# Antibody variants against an antitoxin Xre/MbcA/ParS-like toxin-binding domain-containing protein

The bacterial target's sequence: MSKINRCGWSKHYARITARAEEVFEDEQVAKNWLKRPNQALGGETPLGLLDTETGAEQVNQVLTRIEYGVYS

The starting antibody Fv, numbered sequentially along each chain: VH: EVQLVESGGGLVKPGGSLRLSCAASGFTDSNGDSHWVRQAPGKGLEWVSSIIPLIGAIYYADSVKGRFTISRDNSGNSLFLQMNSLRVEDTAVYYCARTPIILYPGGPPEYKMNWGQGTLVTVSS VL: QSVLTQTPSASGTPGQRVTISCSGSRSLIGRSNVYWFQQFPGAAPQLLIYRDNKRPSGVPARFSGSKSDTSASLAISGLRSEDEAHYYCAAWDRSLKALVFGGGTKVTVL

A model of the two together, with the target as the first chain:
């Protein structure tokens, strides 16, 4: 698999960061969540998955599930 | 379809301990939120505790902090509530609830909530 | 502290519209999703409304939810005898990190 070029990675990072900030309604909480290993992501960090299209979509799906949860 | 069954309730003296269990069967989302909610006889619903795996968070009502511990097994199919230093005001039916979020291609997410039947905890001298 | 206030009772005859209110602070109702639960005597609660106005599969369309910054409402149109139950609102308080339930409203069908 070829890695995402710098432009592609920057789009994923920007998009996912904005989504996380929207879902958590707190910039610092969102940033901390993005850096933390997550069991729903097989122990990967959300940030660590943003180098691929598939990884970024997995992170977006987790954020959607959080958004629809009781505590969002 | 998910079925939740609570167990471990009973009669206990003030200061005692009980451990409640909630077993899930059927298709469950191990990453879904899980809750304990209680209802004293003749009273309304009171939230006790939640685990939110997707956020990595555990929360407790102020009335139970330091006395109750929510947990789940490695599979996420069983939910537990360890209750220590029980008080008369902890007397209630204790329900477990689970809230998986189901994603569908091209459609809106589906919010589900399943409740158990409840288990009675009576704290009395 | 965080409180959701419901009127204790409401009543109607079959076919009427009954509205249940749930009052709270802007930080609780205005900034959080509001949930409604139905509970029949001797039974566990059941989810009736989530995310302010969404119905789970199987909940009849005659149940509807709405809200403003400090108030949420559950409406039951075409009231039926089977709707006689207790109804609870709930919302997540982000500052206290606590789920808050209202005190409940008993709906009586006359």
């Amino acid at each position: 698999m070829s890695k995402i070029n710098r432009c592609g990675w920057s789009k994923h990072y920007a998009r996912i960061t904005a989504r996380a900030e929207e879902v958590f309604e707190d910039e610092q909480v969102a940033k901390n969540w993005l850096k933390r290993p997550n069991q729903a992501l097989g122990g990967e960090t959300p940030l660590g998955l943003l180098d691929t299209e598939t990884g970024a979509e997995q992170v977006n799906q987790v954020l959607t599930r959080i958004e629809y949860g009781v505590y969002s | 379809e998910v079925q939740l069954v609570e167990s471990g309730g009973g009669l206990v003296k003030p200061g005692g301990s009980l451990r409640l269990s909630c077993a899930a069967s059927g298709f469950t989302d191990s990453n879904g939120d899980s809750h304990w909610v209680r209802q004293a006889p003749g009273k309304g619903l009171e939230w006790v505790s939640s685990i939110i795996p997707l956020i990595g968070a555990i929360y407790y009502a102020d009335s139970v902090k330091g006395r109750f511990t929510i947990s789940r097994d490695n599979s996420g199919n069983s939910l537990f509530l360890q209750m220590n230093s029980l008080r008369v005001e902890d007397t209630a039916v204790y329900y477990c609830a689970r809230t998986p979020i189901i994603l569908y291609p091209g459609g809106p997410p589906e919010y589900k909530m399943n409740w158990g039947q409840g288990t009675l905890v009576t704290v009395s001298s | 502290q965080s409180v959701l206030t419901q009127t204790p009772s409401a009543s109607g005859t079959p076919g009427q519209r009954v509205t249940i209110s749930c009052s709270g602070s802007r930080s609780l109702i205005g900034r959080s999703n509001v949930y409604w639960f139905q509970q029949f005597p001797g039974a566990a609660p059941q989810l009736l409304i989530y995310r302010d106005n969404k119905r789970p599969s199987g909940v009849p369309a005659r149940f509807s939810g709405s809200k403003s910054d400090t108030s949420a409402s559950l409406a039951i149109s075409g009231l039926r005898s089977e709707d006689e139950a207790h109804y609870y609102c709930a919302a997540w308080d982000r500052s206290l990190k606590a789920l808050v339930f209202g005190g409940g409203t008993k709906v009586t069908v006359l």

All structures and outcomes here are computed predictions rather than measurements.

## Light Tyr35→Leu

Scored against the target, light Tyr35→Leu shows essentially no change in predicted affinity. The CDR-L1 tyrosine hydrogen-bonds to the backbone of target Gly69, whereas leucine makes no lasting contact. Light Leu99 gains a contact with target Val70, which may compensate. The starting design remains the parent, the design on which the next variant is built.

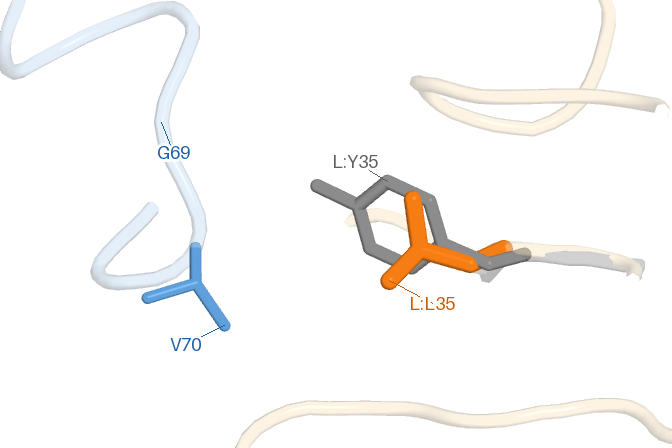
Light Tyr35→Leu beside target Gly69 and Val70, with the old side chain in gray, the new one in orange and target residues in blue. Dashes in these pictures mark polar contacts in a single prediction; some don't hold up in repeat predictions, and the text doesn't count them.

## Heavy Ile52→Asp

Heavy Ile52→Asp is probably a neutral change for predicted binding. In CDR-H2, isoleucine only grazes target Tyr71, while aspartate rests against it, joined by heavy Asp33 and Tyr59. Heavy Tyr111 leaves target Tyr68, however, and light Arg31 loses its salt bridge to target Glu25. Gains and losses appear to cancel, and the parent stays.

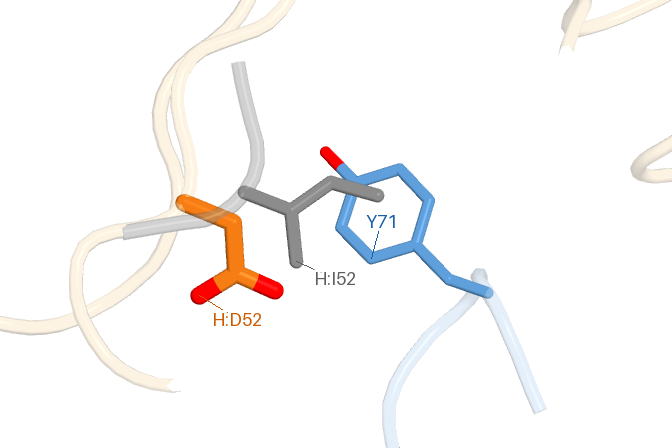
Heavy Ile52→Asp beside target Tyr71.

## Light Arg51→Phe

Once light Arg51→Phe is in the sequence, expected affinity is much lower. The CDR-L2 arginine lies against target Tyr68 and hydrogen-bonds to the backbone of target Glu67. Phenylalanine cannot donate that bond and removes a positive charge near an acidic residue. Either could matter, but the variant's binding geometry is too uncertain to tell. The mutation is dropped.

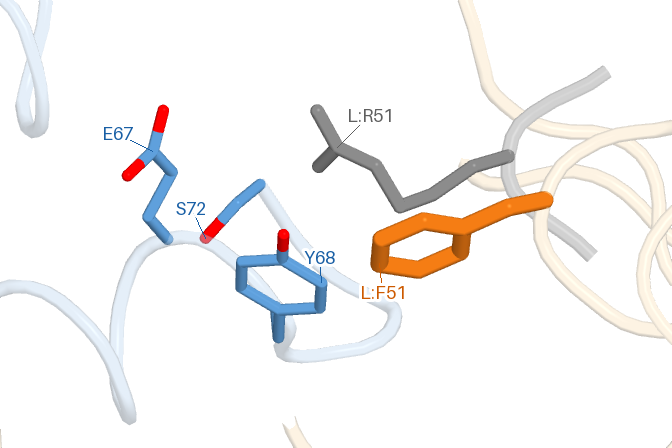
Light Arg51→Phe with target Glu67, Tyr68 and Ser72.

## Light Trp92→Phe

Light Trp92→Phe makes predicted binding stronger. The CDR-L3 tryptophan contacts target Tyr71, and phenylalanine reaches both Tyr71 and Val70. Heavy Asp33 and Ile52 also meet target Val70, and light Asn33 forms a backbone-to-backbone hydrogen bond with target Ser72. The smaller ring plausibly lets the target's C-terminal tail settle more closely between the chains. This variant becomes the parent.

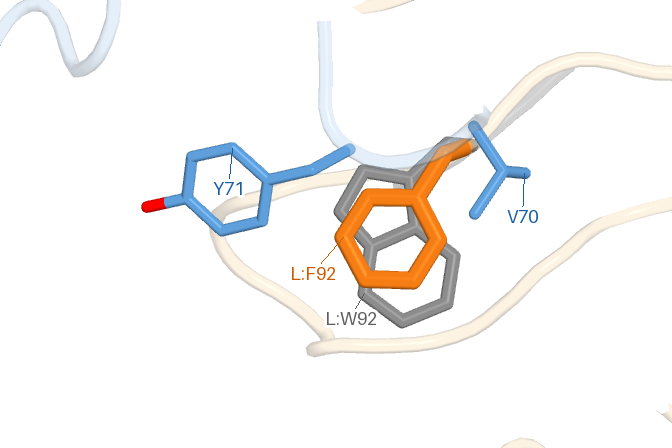
Light Trp92→Phe with target Val70 and Tyr71.

## Heavy Thr99→Asp

With the new parent as the baseline, heavy Thr99→Asp sharply lowers predicted affinity. Neither side chain holds a contact with the target from this CDR-H3 position, so the effect seems indirect. Light Asn33 and Tyr35 gain hydrogen bonds to the backbone of the target's tail, but heavy Asp33 loses its hydrogen bond and packing with target Val70, and heavy Tyr111 leaves target Tyr68. In this setting the added charge may disturb neighboring residues. The parent is retained.

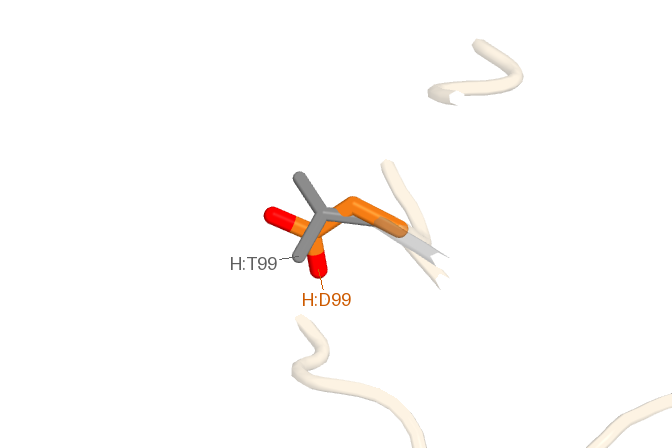
Heavy Thr99→Asp, with no target residue near enough to be drawn.

## Heavy His35→Tyr

The heavy His35→Tyr variant shows a loss in computed affinity. Histidine in CDR-H1 sits against target Val70, while the larger tyrosine meets Tyr71 instead. Heavy Trp47 and Ser50 gain hydrogen bonds to target Tyr71, but heavy Asp33 and Ile52 lose their hold on target Val70. The new polar contacts apparently fail to repay the lost enclosure of the valine, and histidine stays.

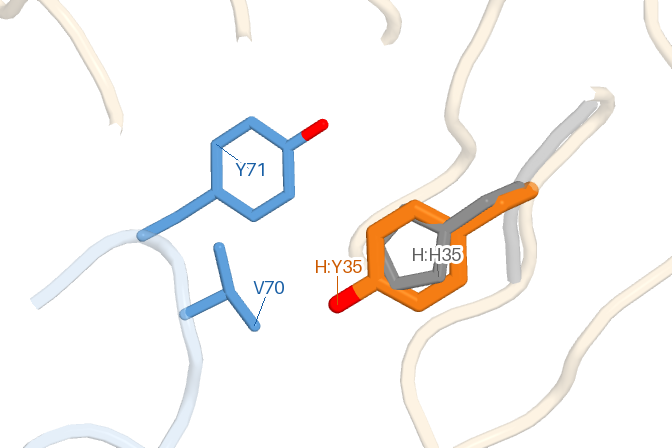
Heavy His35→Tyr with target Val70 and Tyr71.

## Heavy Asp29→Thr

Heavy Asp29→Thr is predicted to give a much weaker binder. The CDR-H1 aspartate forms a salt bridge with target Arg65, and the neutral threonine finds no stable partner. No other contact changes, which points to the charge pair as an important anchor. The aspartate is kept.

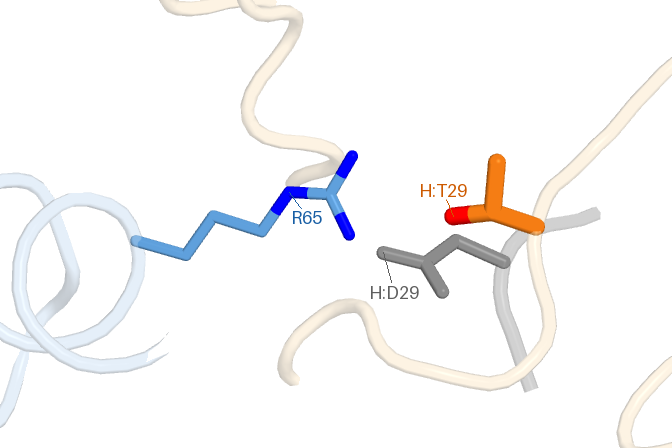
Heavy Asp29→Thr beside target Arg65.

## Heavy Leu54→Val

With heavy Leu54→Val in place, modelled affinity is lower. Both residues make backbone hydrogen bonds from CDR-H2 to target Trp33 and Asn38, and both touch target Val62, Arg65 and Ile66. Nearby, heavy Ile55 loses its backbone bond to target Arg36 and heavy Leu103 shifts from target Arg65 to Thr64, while light Asn33 changes hydrogen-bond partners. The shorter, β-branched valine may fill the site less well and displace the loop. Leucine stays.

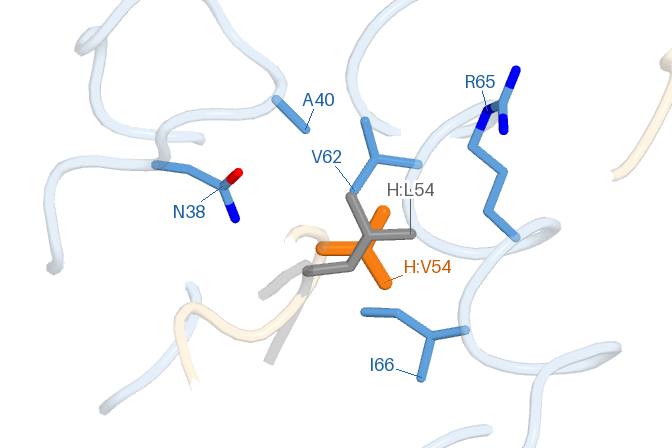
Heavy Leu54→Val among target Asn38, Ala40, Val62, Arg65 and Ile66.

## Heavy Ile101→Asn

Heavy Ile101→Asn makes predicted binding far weaker. The CDR-H3 isoleucine lies against Arg65 and Tyr68 on the target's last helix. An arginine's hydrocarbon stem and a tyrosine's ring both offer nonpolar surface, which probably suits a polar amide poorly. The variant cannot be placed reliably on the target, so its own contacts are unknown. It is set aside.

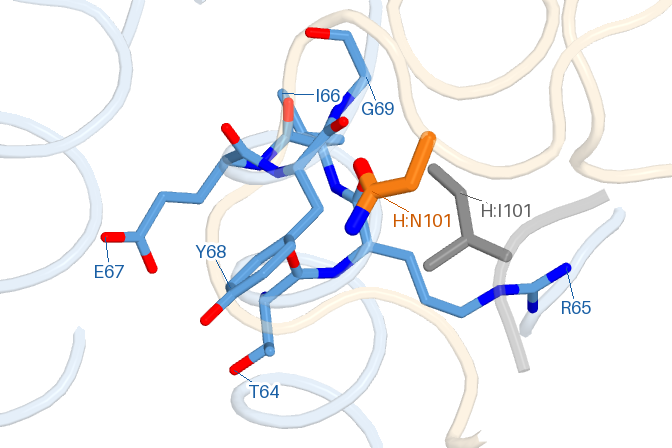
Heavy Ile101→Asn laid onto the parent's pose, beside target residues Thr64 through Gly69.

## Light Tyr50→Arg

Relative to the parent, light Tyr50→Arg greatly reduces expected affinity. At this framework position either side chain merely brushes target Tyr68, so direct contacts do not explain the result. The losses lie elsewhere: heavy Asp33 and light Leu99 leave target Val70, and light Arg94 loses a hydrogen bond to the backbone of target Phe24. The tyrosine, which may support the binding loops, is retained.

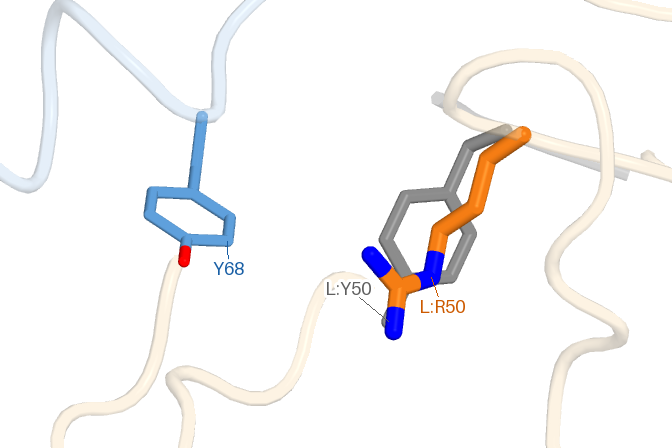
Light Tyr50→Arg beside target Tyr68.

## Heavy Ile52→Phe

Against the target, heavy Ile52→Phe yields a gain in predicted affinity. Isoleucine in this parent contacts target Val70, whereas phenylalanine spans Val70 and Tyr71. Heavy Tyr111 gains a contact with target Gly69, though heavy Asp33 and His35 give up theirs with Val70. A broad nonpolar ring seems to cover this part of the tail well enough to outweigh those losses. The variant, which also carries light Phe92, becomes the parent.

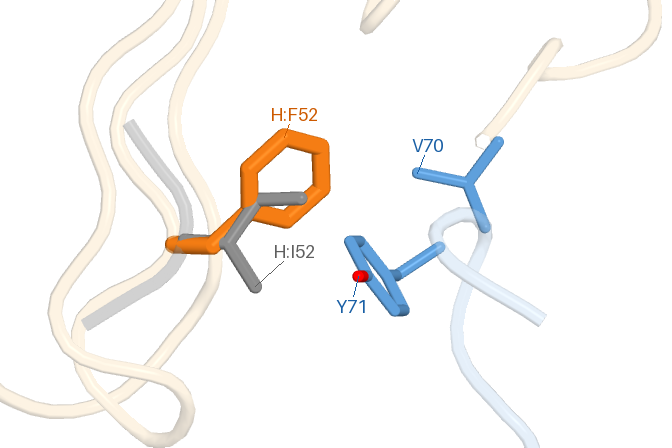
Heavy Ile52→Phe with target Val70 and Tyr71.

## Heavy Ile55→Phe

Heavy Ile55→Phe is expected to give a far poorer binder. The CDR-H2 isoleucine nestles among target Phe24, Ile66 and Tyr71, and its backbone hydrogen-bonds to target Arg36. Phenylalanine keeps most of this but trades target Ile66 for Val29, while light Asn33 lets go of target Ser72. The ring may be too bulky to sit as isoleucine does, unsettling the tail. The parent is unchanged.

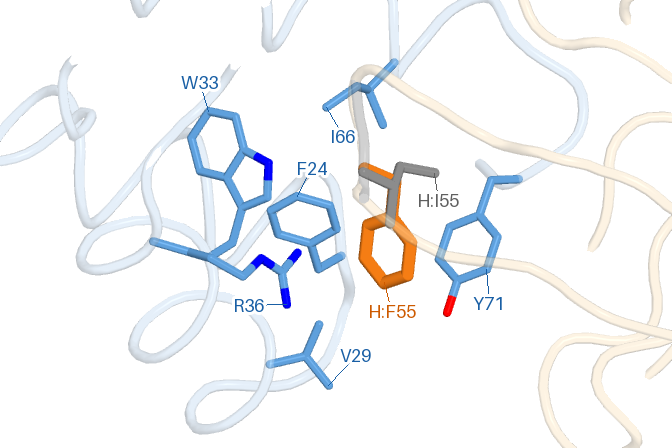
Heavy Ile55→Phe among target Phe24, Val29, Trp33, Arg36, Ile66 and Tyr71.

## Heavy Phe52→Tyr

Once heavy Phe52→Tyr is introduced, computed affinity falls steeply. Tyrosine adds only a hydroxyl to the ring that covers target Val70 and Tyr71. That group may lack room or a hydrogen-bond partner, but no dependable model of the complex emerges to test the idea. Phenylalanine stays.

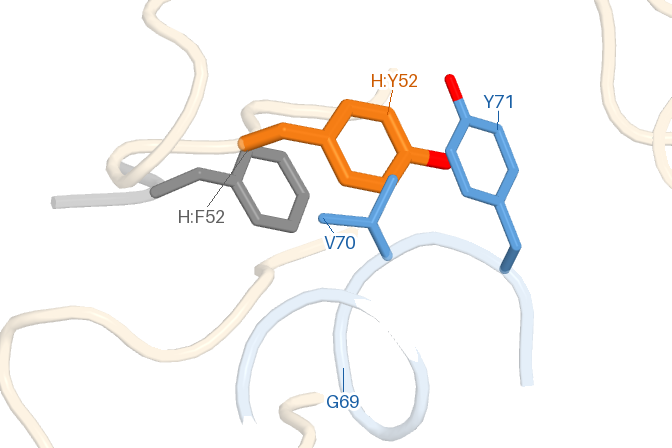
Heavy Phe52→Tyr with target Gly69, Val70 and Tyr71.

## Heavy Ile55→Trp

Heavy Ile55→Trp makes modelled binding much weaker. Tryptophan still touches target Phe24 and Tyr71, but loses isoleucine's contact with target Ile66 and the backbone bond to target Arg36. Light Asn33 also loses its backbone-to-backbone bond with target Ser72. Together with the phenylalanine variant here, this suggests a site shaped for a compact aliphatic side chain. Isoleucine is kept.

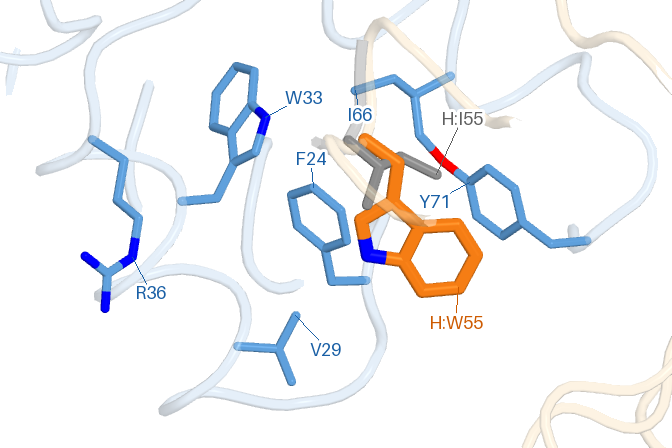
Heavy Ile55→Trp among target Phe24, Val29, Trp33, Arg36, Ile66 and Tyr71.

## Heavy Phe52→Asp

Taking the parent as the baseline, heavy Phe52→Asp markedly lowers predicted affinity. Aspartate touches target Tyr71 but gives up Val70. Heavy Asp33 and Ser50 gather around target Tyr71, while light Arg94 stops packing against it and light Asn33 loosens its hold on target Ser72. Aspartate was neutral when it replaced an isoleucine that contributed little, but here it displaces a ring that appears to do real work. The mutation is dropped.

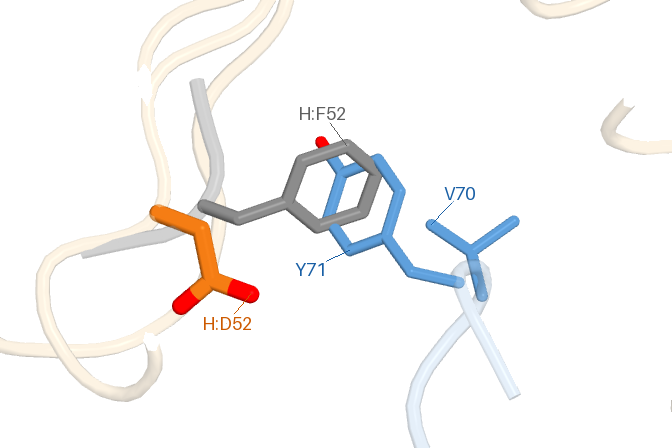
Heavy Phe52→Asp with target Val70 and Tyr71.

## Heavy Thr99→Asp alongside heavy Phe52

Scored in the current parent, heavy Thr99→Asp brings a gain in predicted affinity. Threonine has no persistent target contact and aspartate only skims target Val70, but nearby heavy Ile101 gains a backbone hydrogen bond to target Arg65, perhaps through a small adjustment of CDR-H3.

The same mutation was strongly unfavorable earlier, and the two parents differ only in heavy Ile52→Phe. One possible explanation is that the heavy Asp33 contacts with target Val70, which the mutation disrupted before, are already absent with Phe52. The mutation is carried forward.

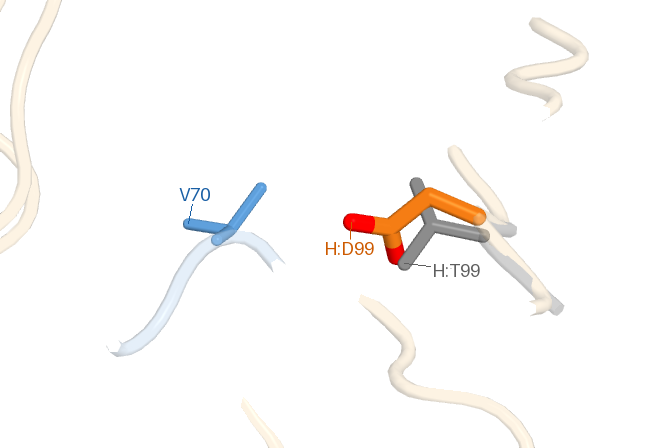
Heavy Thr99→Asp beside target Val70.

## The final design

The best design combines heavy Ile52→Phe/Thr99→Asp with light Trp92→Phe. It is predicted to bind far better than the starting antibody, and its interface is modelled with confidence.

Its sequence: VH: EVQLVESGGGLVKPGGSLRLSCAASGFTDSNGDSHWVRQAPGKGLEWVSSIFPLIGAIYYADSVKGRFTISRDNSGNSLFLQMNSLRVEDTAVYYCARDPIILYPGGPPEYKMNWGQGTLVTVSS VL: QSVLTQTPSASGTPGQRVTISCSGSRSLIGRSNVYWFQQFPGAAPQLLIYRDNKRPSGVPARFSGSKSDTSASLAISGLRSEDEAHYYCAAFDRSLKALVFGGGTKVTVL

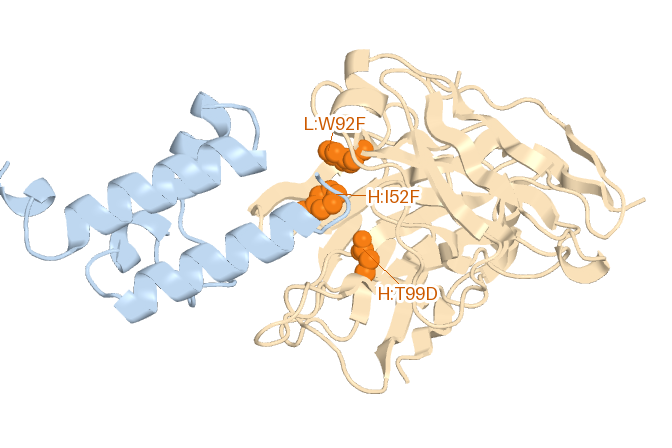
The whole final complex, with the target in pale blue, the antibody in pale orange and the side chains that differ from the start as orange spheres.

## What this target wants from a binder

The predictions favor close nonpolar packing around target Val70 and Tyr71, supplied by phenylalanines at heavy 52 and light 92. Light Asn33 and Tyr35 hydrogen-bond to the backbone of the same tail, although the Tyr35 bond appears dispensable in the starting design.

At target Arg65, they favor an acidic partner at heavy 29 and a hydrophobic isoleucine at heavy 101. Heavy Leu54 and Ile55 fit the nonpolar surface around target Phe24, Val62 and Ile66 while their backbone forms hydrogen bonds. Light Arg51 lies against target Tyr68, and light Arg31 and Arg94 pair with target Glu25, though these last two positions are untested.

The predictions disfavor large aromatics at heavy 55, valine at heavy 54, tyrosine at heavy 35, and a hydroxyl or charge in place of the plain ring at heavy 52. They also disfavor losing the charge at heavy 29, a polar amide at heavy 101, phenylalanine at light 51 and arginine at light 50. Aspartate at heavy 99 is favored with heavy Phe52 but not with Ile52, so a mutation's predicted value holds only for the parent in which it is assessed.